# Reworking a Small Binder for the Chemotaxis Protein CheX

The target is CheX from Chloroflexota, a member of a protein family that works in bacterial chemotaxis signaling. Its sequence, possibly one domain of the full protein: MQVDLVHIFIKAAIEVLRQEIGEEAAAGSVKVLSSAQTSEEVTVIIGVTGDVRGMVLLGMSERTAKQIVGRMMGEPCPLFDELAQSGIAEMGNVITGLATQGLEQAGYRATISPPALVAGGPGIIISTVNIRRFVVPLRTGVGDLVLHAALELAPTVRGQAAVNGHQAVPSSLPSA

The binder is a 71-residue minibinder, and the starting design reads: SPDDDDRRVTVFLQADPGATLSARIDGEDVLDLPITEPSVVVTIRMPPDARELEIVIRHRGDEQVILIERA

A model of the two together, with the target as the first chain:
């Protein structure tokens, strides 16, 4: 179940990278980490709420980010300025759109936040949420990215399923 | 580096107007910004002795917390 949620975002990221840089990203070996910390120079952060909750992060070096933007623009991108940052954030926004569709097709209603981009140079540490994190390397011809997915079903979805199975007394039981 | 005492953290946010972006450094508020444009870029300076930057984005009743630490 958590693996299915993660695959939705992996597929979305690979497809969007293909659209933006013109090549298939190669997914590497998936790691499962319980630590709540990541460390990339540029990170696109996507919040997920609703039936599914947690965070998805797409991390990369500043050099890789500039190379991706260069592919988007069709010319070299020498500075990671506001226009370049907007390009990477927009890539994240397209990923959220595809992932939303994937979640709906899997039967989940979830809201995916507009992405936030955080850039703090080498050695910054971004804390995720206290949810088991899937870490997926994505290799491309312009550099490597890392997708981090810390996602779970919301407790309300699990609780409501249990209540619906056993709660048929309307007057003495408050709604959840 | 040891002489790179200030760290600058850039946050680019695409959000509908009505979102808010707030930030705390080591528990002290340093920014509380209502978003009035479809996107915003904010650069937050972490002084050399700062250990944590907490960014909170609130939008339509949802809250996203991003915690950034100096290694």

Every structure here is a computed model, and every ranking is a prediction drawn from how the modeled interface scores; nothing has been measured.

## The site

The target offers a mixed surface. One part is helical: Glu82, Gln85, Ser86, Ala89, Glu90 and Asn93, a blend of negative, polar and small side chains. Beside it lie strand residues, including Ala116 to Ala119 and Ile125 to Ser127. Loops fill in the rest, notably Ser113 to Pro115 and Gly120 to Ile124.

The binder meets this surface mainly with its first and last strands. In the first, the backbones of Thr10 and Phe12 hydrogen-bond with those of the target's Ala119 and Leu117, while the side chain of Arg7 reaches the backbone of Gly120 and Pro122. In the last, the backbones of Leu67 and Glu69 pair with those of Ser127 and Ile125. Between the two, Val41 on the fourth strand rests against Glu82.

Each variant below starts from the working design, meaning the best-ranked design so far. Swaps are kept only when the variant ranks higher.

## F12R + L13V + D62Q

Phe12 on the first strand lies against the target's Ser86, Ala89 and Leu117. Its neighbor Leu13 contacts Ala116, and Asp62, on the last strand, only grazes Thr49 and Thr111. What happens when Phe12 becomes a positive arginine, Leu13 a shorter valine and Asp62 a neutral glutamine?

The variant ranks level with the starting design, so none of the three swaps is kept. Arg12 forms a salt bridge with Glu82 and still covers Ser86 and Ala89, but its side chain leaves Leu117. Val13 has only a slight contact with Pro115, and Val41 loses Glu82. A likely reading is that the new charge pairing is offset by lost nonpolar contact, though three swaps at once can't be untangled.

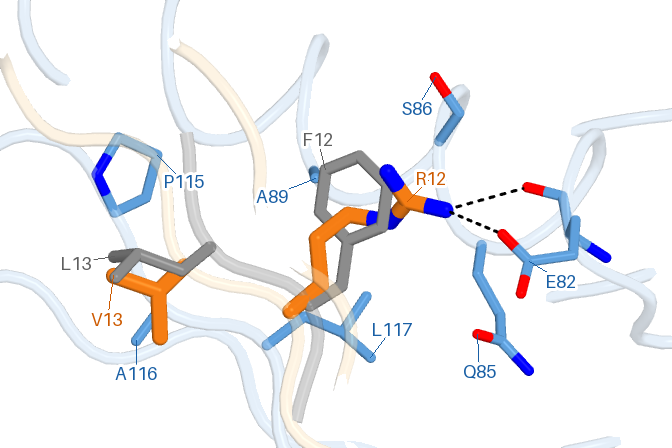
Close-up of F12R and L13V, with the old side chains gray, the new ones orange and the target's Glu82, Gln85, Ser86, Ala89, Pro115, Ala116 and Leu117 blue. The close-ups each come from a single predicted structure, whose polar contacts are dashed; only those that persist from model to model count as bonds in the text.

## Q14L

Gln14, near the end of the first strand, makes only light contact with Ala89, Glu90, Asn93, Pro114 and Pro115. Does a leucine, similar in length but nonpolar, suit this spot better?

It is predicted to improve binding, and Q14L joins the working design. Leu14 settles firmly against Ala89, Glu90, Asn93 and Pro115, and its backbone gains a hydrogen bond with Pro115. With a single swap, the credit is clear. The probable reason is that a nonpolar side chain gains more than an amide does from being pressed against alanine and proline.

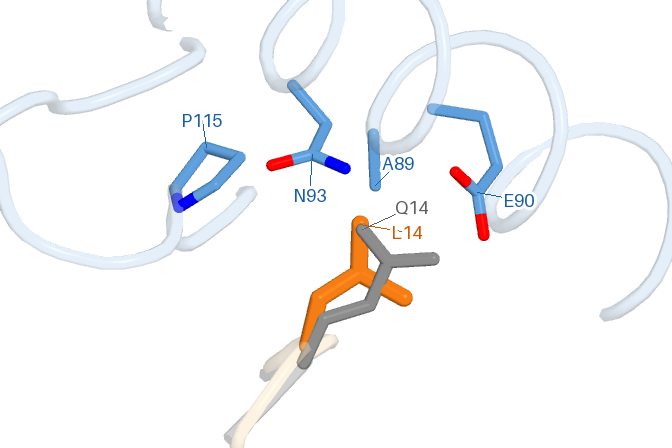
Close-up of Q14L with the target's Ala89, Glu90, Asn93 and Pro115.

## V11L + E69V

Val11, on the first strand, lightly touches Leu117 and Val118. Glu69, on the last, hydrogen-bonds to Gln37 and Ser127, packs against Ile125 and pairs with it through the backbone. Can the binder accept a longer leucine at 11 and a nonpolar valine at 69?

This variant ranks lower, and both swaps are dropped. Leu11 still makes only light contacts, now including Ala116. Val69 keeps the backbone pairing and the packing on Ile125 but loses the hydrogen bonds to Gln37 and Ser127, which a valine side chain cannot make. That loss is the likelier cause, although the pair was not tested separately.

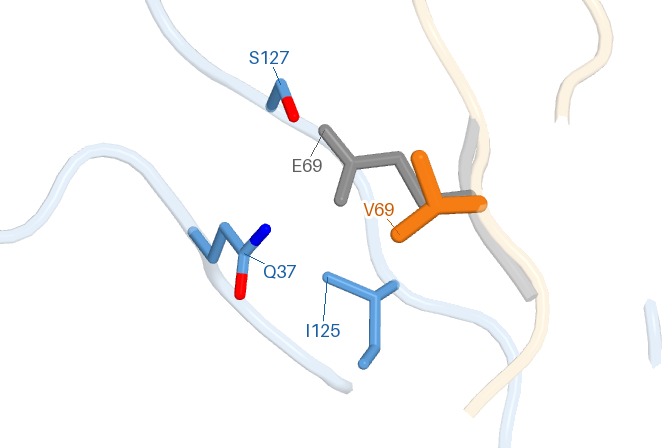
Close-up of E69V with the target's Gln37, Ile125 and Ser127.

## L13T

Leu13 is back in place, packed against Ala116. How does the site respond to threonine, which is smaller and carries a hydroxyl?

Binding is predicted to be impaired, and Leu13 stays. Thr13 makes only faint contact with Pro115 and Ala116, and the neighboring Phe12 loses its packing on Leu117. Threonine's polarity probably suits this nonpolar patch poorly.

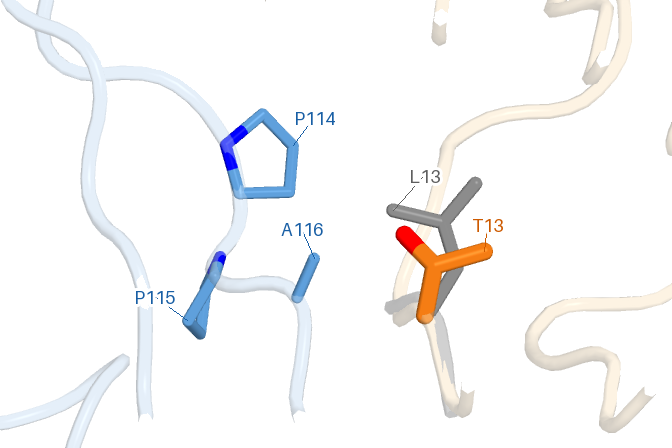
Close-up of L13T with the target's Pro114, Pro115 and Ala116.

## H59L

His59, on the fifth strand, sits at the edge of the interface and just reaches Pro114. Would a leucine, fully nonpolar, make more of that proline?

It does make more contact, yet the ranking hardly moves, and His59 remains. Leu59 packs on Pro114, and the backbone of Ala71 gains a hydrogen bond with Gly123. Against that, Ile66 loses Val118 and Glu69 loses its packing on Ile125. The gains and losses may simply cancel.

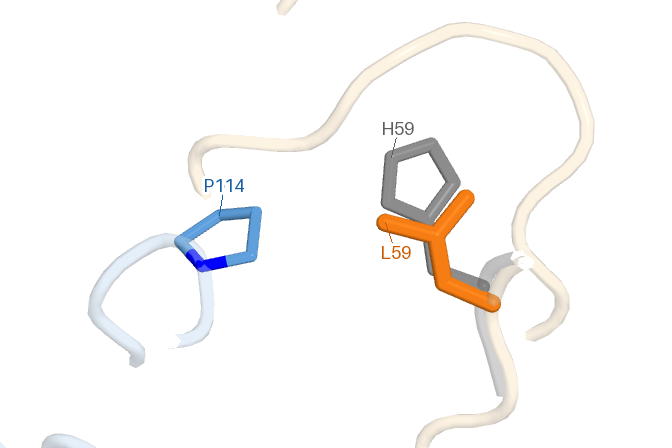
Close-up of H59L with the target's Pro114.

## F12Y + V65L + L67V

Phe12 now covers Gln85, Ser86, Ala89 and Leu117. On the last strand, Val65 barely meets Met55, while Leu67 packs on Ser127 and pairs with its backbone. What follows if Phe12 gains a hydroxyl as tyrosine, and Val65 and Leu67 trade places in kind, one becoming leucine and the other valine?

Very little follows: the variant ranks about even with the working design, which carries on unchanged. Tyr12 keeps all of Phe12's contacts and adds Glu82. Leu65 still only brushes Met55, and Val67 holds on to Ser127 in both ways. Ile66 loses its packing on Val118. All three replacements resemble the originals, which probably explains the small effect.

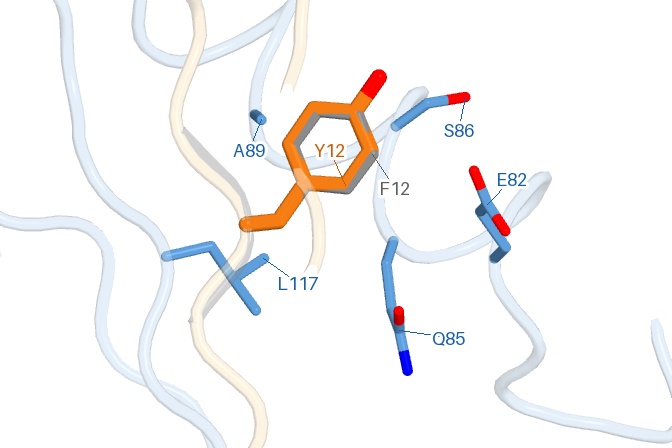
Close-up of F12Y with the target's Glu82, Gln85, Ser86, Ala89 and Leu117.

## E69V + A71M

Glu69 again holds Gln37 and Ser127, and Ala71, the binder's last residue, packs on Ile125. What if 69 becomes valine while 71 becomes the much larger methionine?

The variant ranks far lower, and neither swap is kept. The whole binder shifts on the target. Val69 now packs on Ile124, without its backbone bond to Ile125, and Met71 finds no steady partner. Arg7 loses its hydrogen bonds to the backbone of Gly120 and Pro122, and Gln64 loses one to Ser113. Some contacts appear in exchange, such as Leu67 on Ile45 and Val118. Losing Glu69's polar contacts may again contribute, and the bulk of methionine may too, but the model can't apportion the blame.

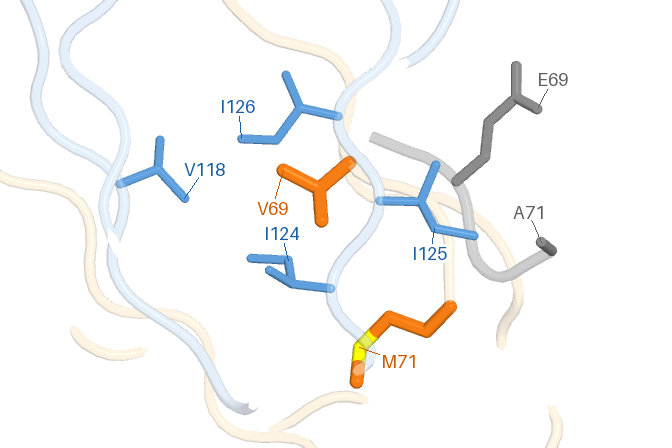
Close-up of E69V and A71M, the old binder laid onto the new pose, with the target's Val118, Ile124, Ile125 and Ile126.

## V65G

Val65 has almost no contact with the target, just a light touch on Met55. Does it matter, then, if its side chain is removed altogether?

It does: the glycine variant ranks lower, and Val65 stays. Gly65 touches Met55 as lightly as before, so the contacts don't explain the drop. One possible cause lies within the binder, since glycine is flexible and tends to suit strands less well than valine.

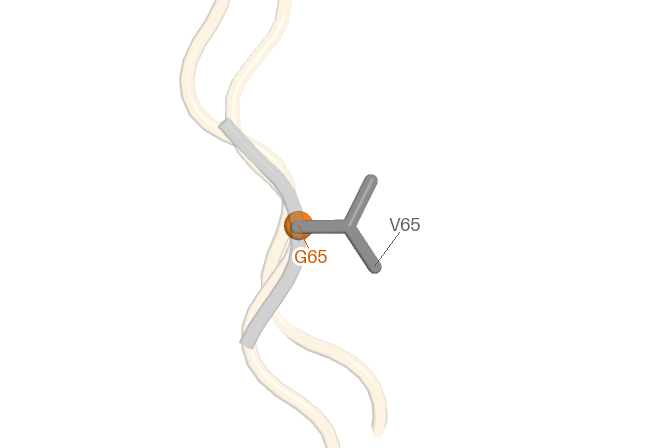
Close-up of V65G, where no target residue is close enough to be drawn.

## V41S + A71G

Val41, on the fourth strand, packs on Glu82, and Ala71 packs on Ile125. Can a small polar serine at 41 and a bare glycine at 71 do as well?

They do better. The variant ranks higher, and both swaps enter the working design. Ser41 still packs on Glu82 and adds a hydrogen bond to Gln85. Gly71 keeps only light contact with Gly123 and Ile125. There are costs elsewhere: Gln64 loses its bond to Ser113, and Glu69 its bond to Ser127. A polar side chain plausibly suits the polar pair Glu82 and Gln85 better than valine does, but the two swaps arrive together.

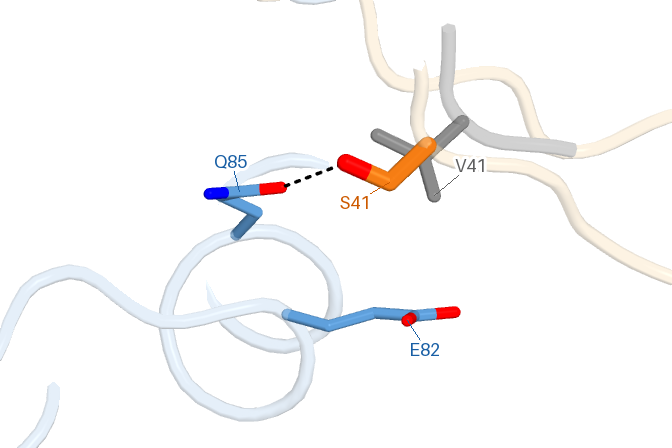
Close-up of V41S with the target's Glu82 and Gln85.

## L67F

Leu67 packs on Ser127 and pairs with it through the backbone. Is there anything to gain from a large aromatic ring here?

Apparently not; the ranking is essentially unchanged, and Leu67 stays. Phe67 keeps the backbone hydrogen bond but loses the side-chain packing on Ser127. The backbone link, which doesn't depend on the side chain's identity, may be what counts here.

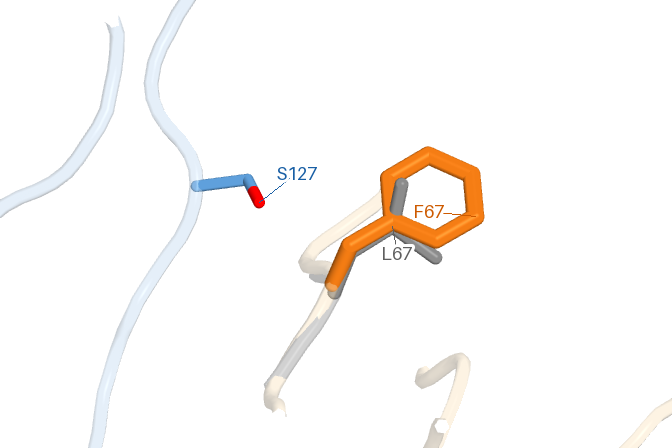
Close-up of L67F with the target's Ser127.

## F12R

Phe12 now packs on Glu82, Gln85, Ser86, Ala89 and Leu117. Arginine returns at this position, this time alone. Does its charge pay off beside Glu82?

The variant ranks lower, so Phe12 is retained. Arg12 does form the salt bridge with Glu82 and still packs on Gln85, Ser86 and Ala89, but it gives up Leu117. Ser41 loses both its packing on Glu82 and its hydrogen bond to Gln85. Here the swap stands alone, and the likely lesson is that one charge pair doesn't repay the lost nonpolar contact and the disturbed neighbor.

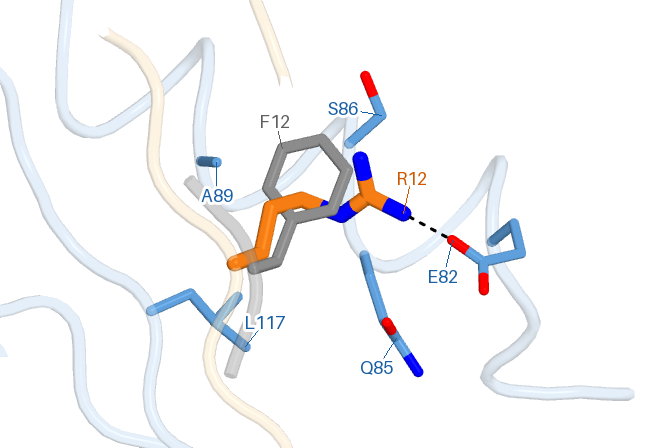
Close-up of F12R with the target's Glu82, Gln85, Ser86, Ala89 and Leu117.

## V9I + L67R + E69R

Val9, on the first strand, packs on Ile124. Leu67 lies on Ser127, and Glu69 hydrogen-bonds to Gln37 while packing on Ile125. What becomes of the interface if Val9 grows by one carbon and both 67 and 69 turn into arginine, reversing the charge at 69?

Binding is predicted to improve, and all three swaps are carried forward. Arg69 bonds to both Gln37 and Ser127 and keeps its packing and backbone pairing with Ile125. Arg67 retains only the backbone bond to Ser127. Ile9 spreads light contacts over Val118, Ala119, Gly120 and Ile124; Arg7 now packs on Ile124, while Ile68 no longer does. Arginine's length and polarity probably help it serve two polar partners from position 69, but no variant isolates that swap.

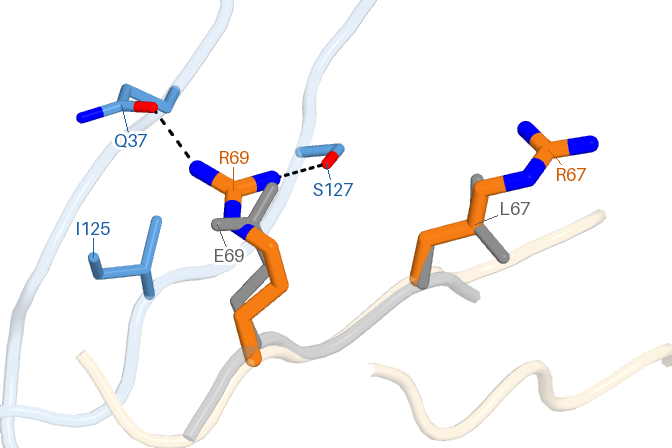
Close-up of E69R and L67R with the target's Gln37, Ile125 and Ser127.

## L13M

Leu13 still packs on Ala116. Is methionine, flexible and also nonpolar, an adequate stand-in?

It ranks on a par with leucine, and the working design keeps Leu13. Met13 packs on Ala116 just as before, as might be expected of two nonpolar side chains of similar size.

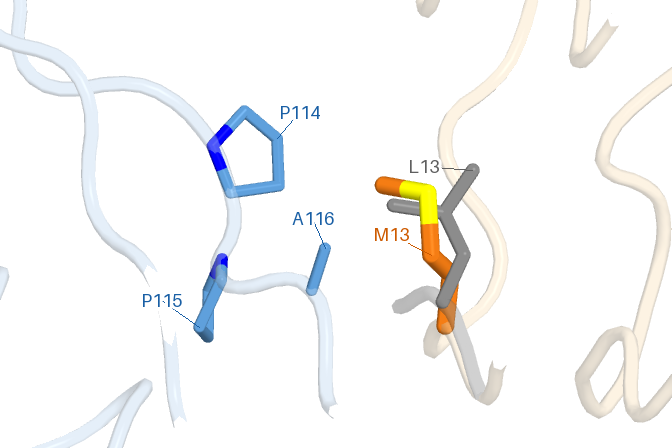
Close-up of L13M with the target's Pro114, Pro115 and Ala116.

## G71A

Gly71 lightly touches Gly123 and Ile125. Would restoring the original alanine strengthen the binder's tail?

The contacts grow but the ranking stays put, so glycine remains. Ala71 packs on Gly123 and Ile125, and its backbone bonds with Gly123. Why this earns nothing is not evident from the contacts. It does hint that glycine was not the main source of the earlier gain with V41S, though the surrounding design has changed since.

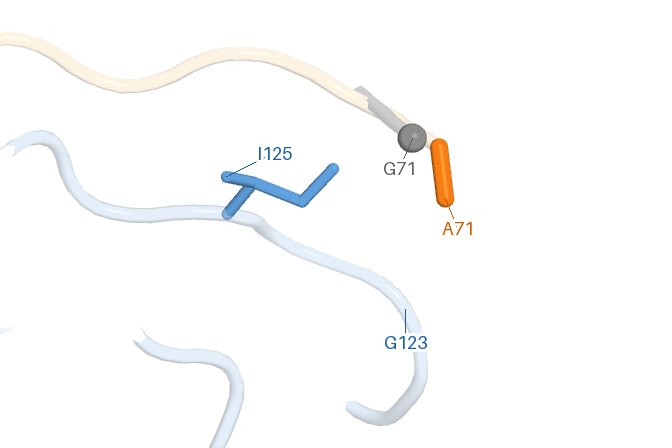
Close-up of G71A with the target's Gly123 and Ile125.

## A15H + L33I

Neither Ala15, in the loop after the first strand, nor Leu33, on the third strand, has a steady contact with the target. Can a histidine at 15 reach out usefully while 33 changes only in shape, to isoleucine?

The histidine reaches Pro114 and packs on it, but the variant ranks no differently in any meaningful way, and both swaps are left out. Ile33 remains clear of the target. The extra contact at the rim seems to add little.

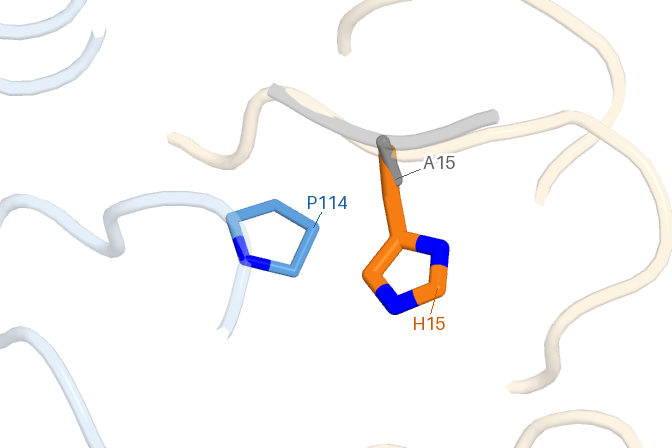
Close-up of A15H with the target's Pro114.

## The final design

The best-ranked design carries V9I, Q14L, V41S, L67R, E69R and A71G. It ranks far higher than the starting design, and its modeled interface is a confident one, though still only a prediction. Its sequence: SPDDDDRRITVFLLADPGATLSARIDGEDVLDLPITEPSVSVTIRMPPDARELEIVIRHRGDEQVIRIRRG

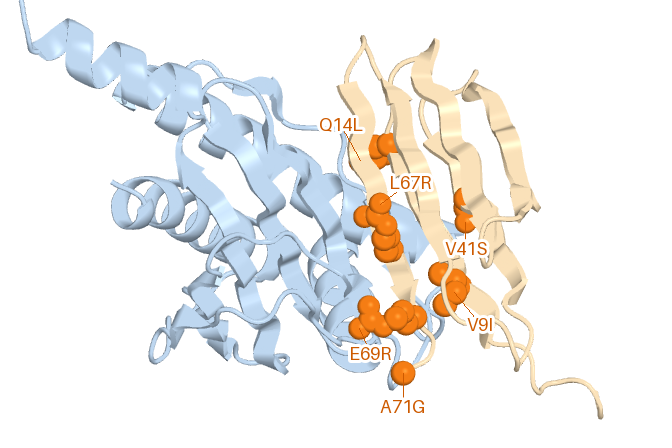
The whole final complex, with the target pale blue, the binder pale orange and the side chains that differ from the start shown as orange spheres.

## What this target wants from a binder

The predictions favor a first strand that is nonpolar where it meets the helical face and its neighbors. Position 12 calls for an aromatic side chain: phenylalanine serves well, tyrosine looks tolerable in company, and arginine never helps despite its salt bridge with Glu82. Position 13 favors a nonpolar side chain such as leucine or methionine over threonine. Position 14 gives the clearest single gain, with leucine against Ala89, Glu90 and Asn93. Arg7, never varied, holds the backbone of Gly120 and Pro122, and the one variant that loses those bonds ranks far lower.

At position 41, a small polar residue such as serine seems to suit Glu82 and Gln85, though its gain came alongside A71G. Position 69 appears to need a side chain that can hydrogen-bond to Gln37 and Ser127. Arginine is present in the best design, glutamate is workable, and valine features in two lower-ranked variants, each time with another swap. Position 67 is permissive, as its backbone bond to Ser127 survives every replacement tried.

The predictions advise against glycine at 65, even though that residue hardly meets the target, and counsel caution with bulk at 71, where methionine appears only in the variant that shifts. They also suggest spending little effort on Pro114: leucine at 59 and histidine at 15 both reach it, and neither raises the ranking. More contact is not, by itself, a better predicted binder.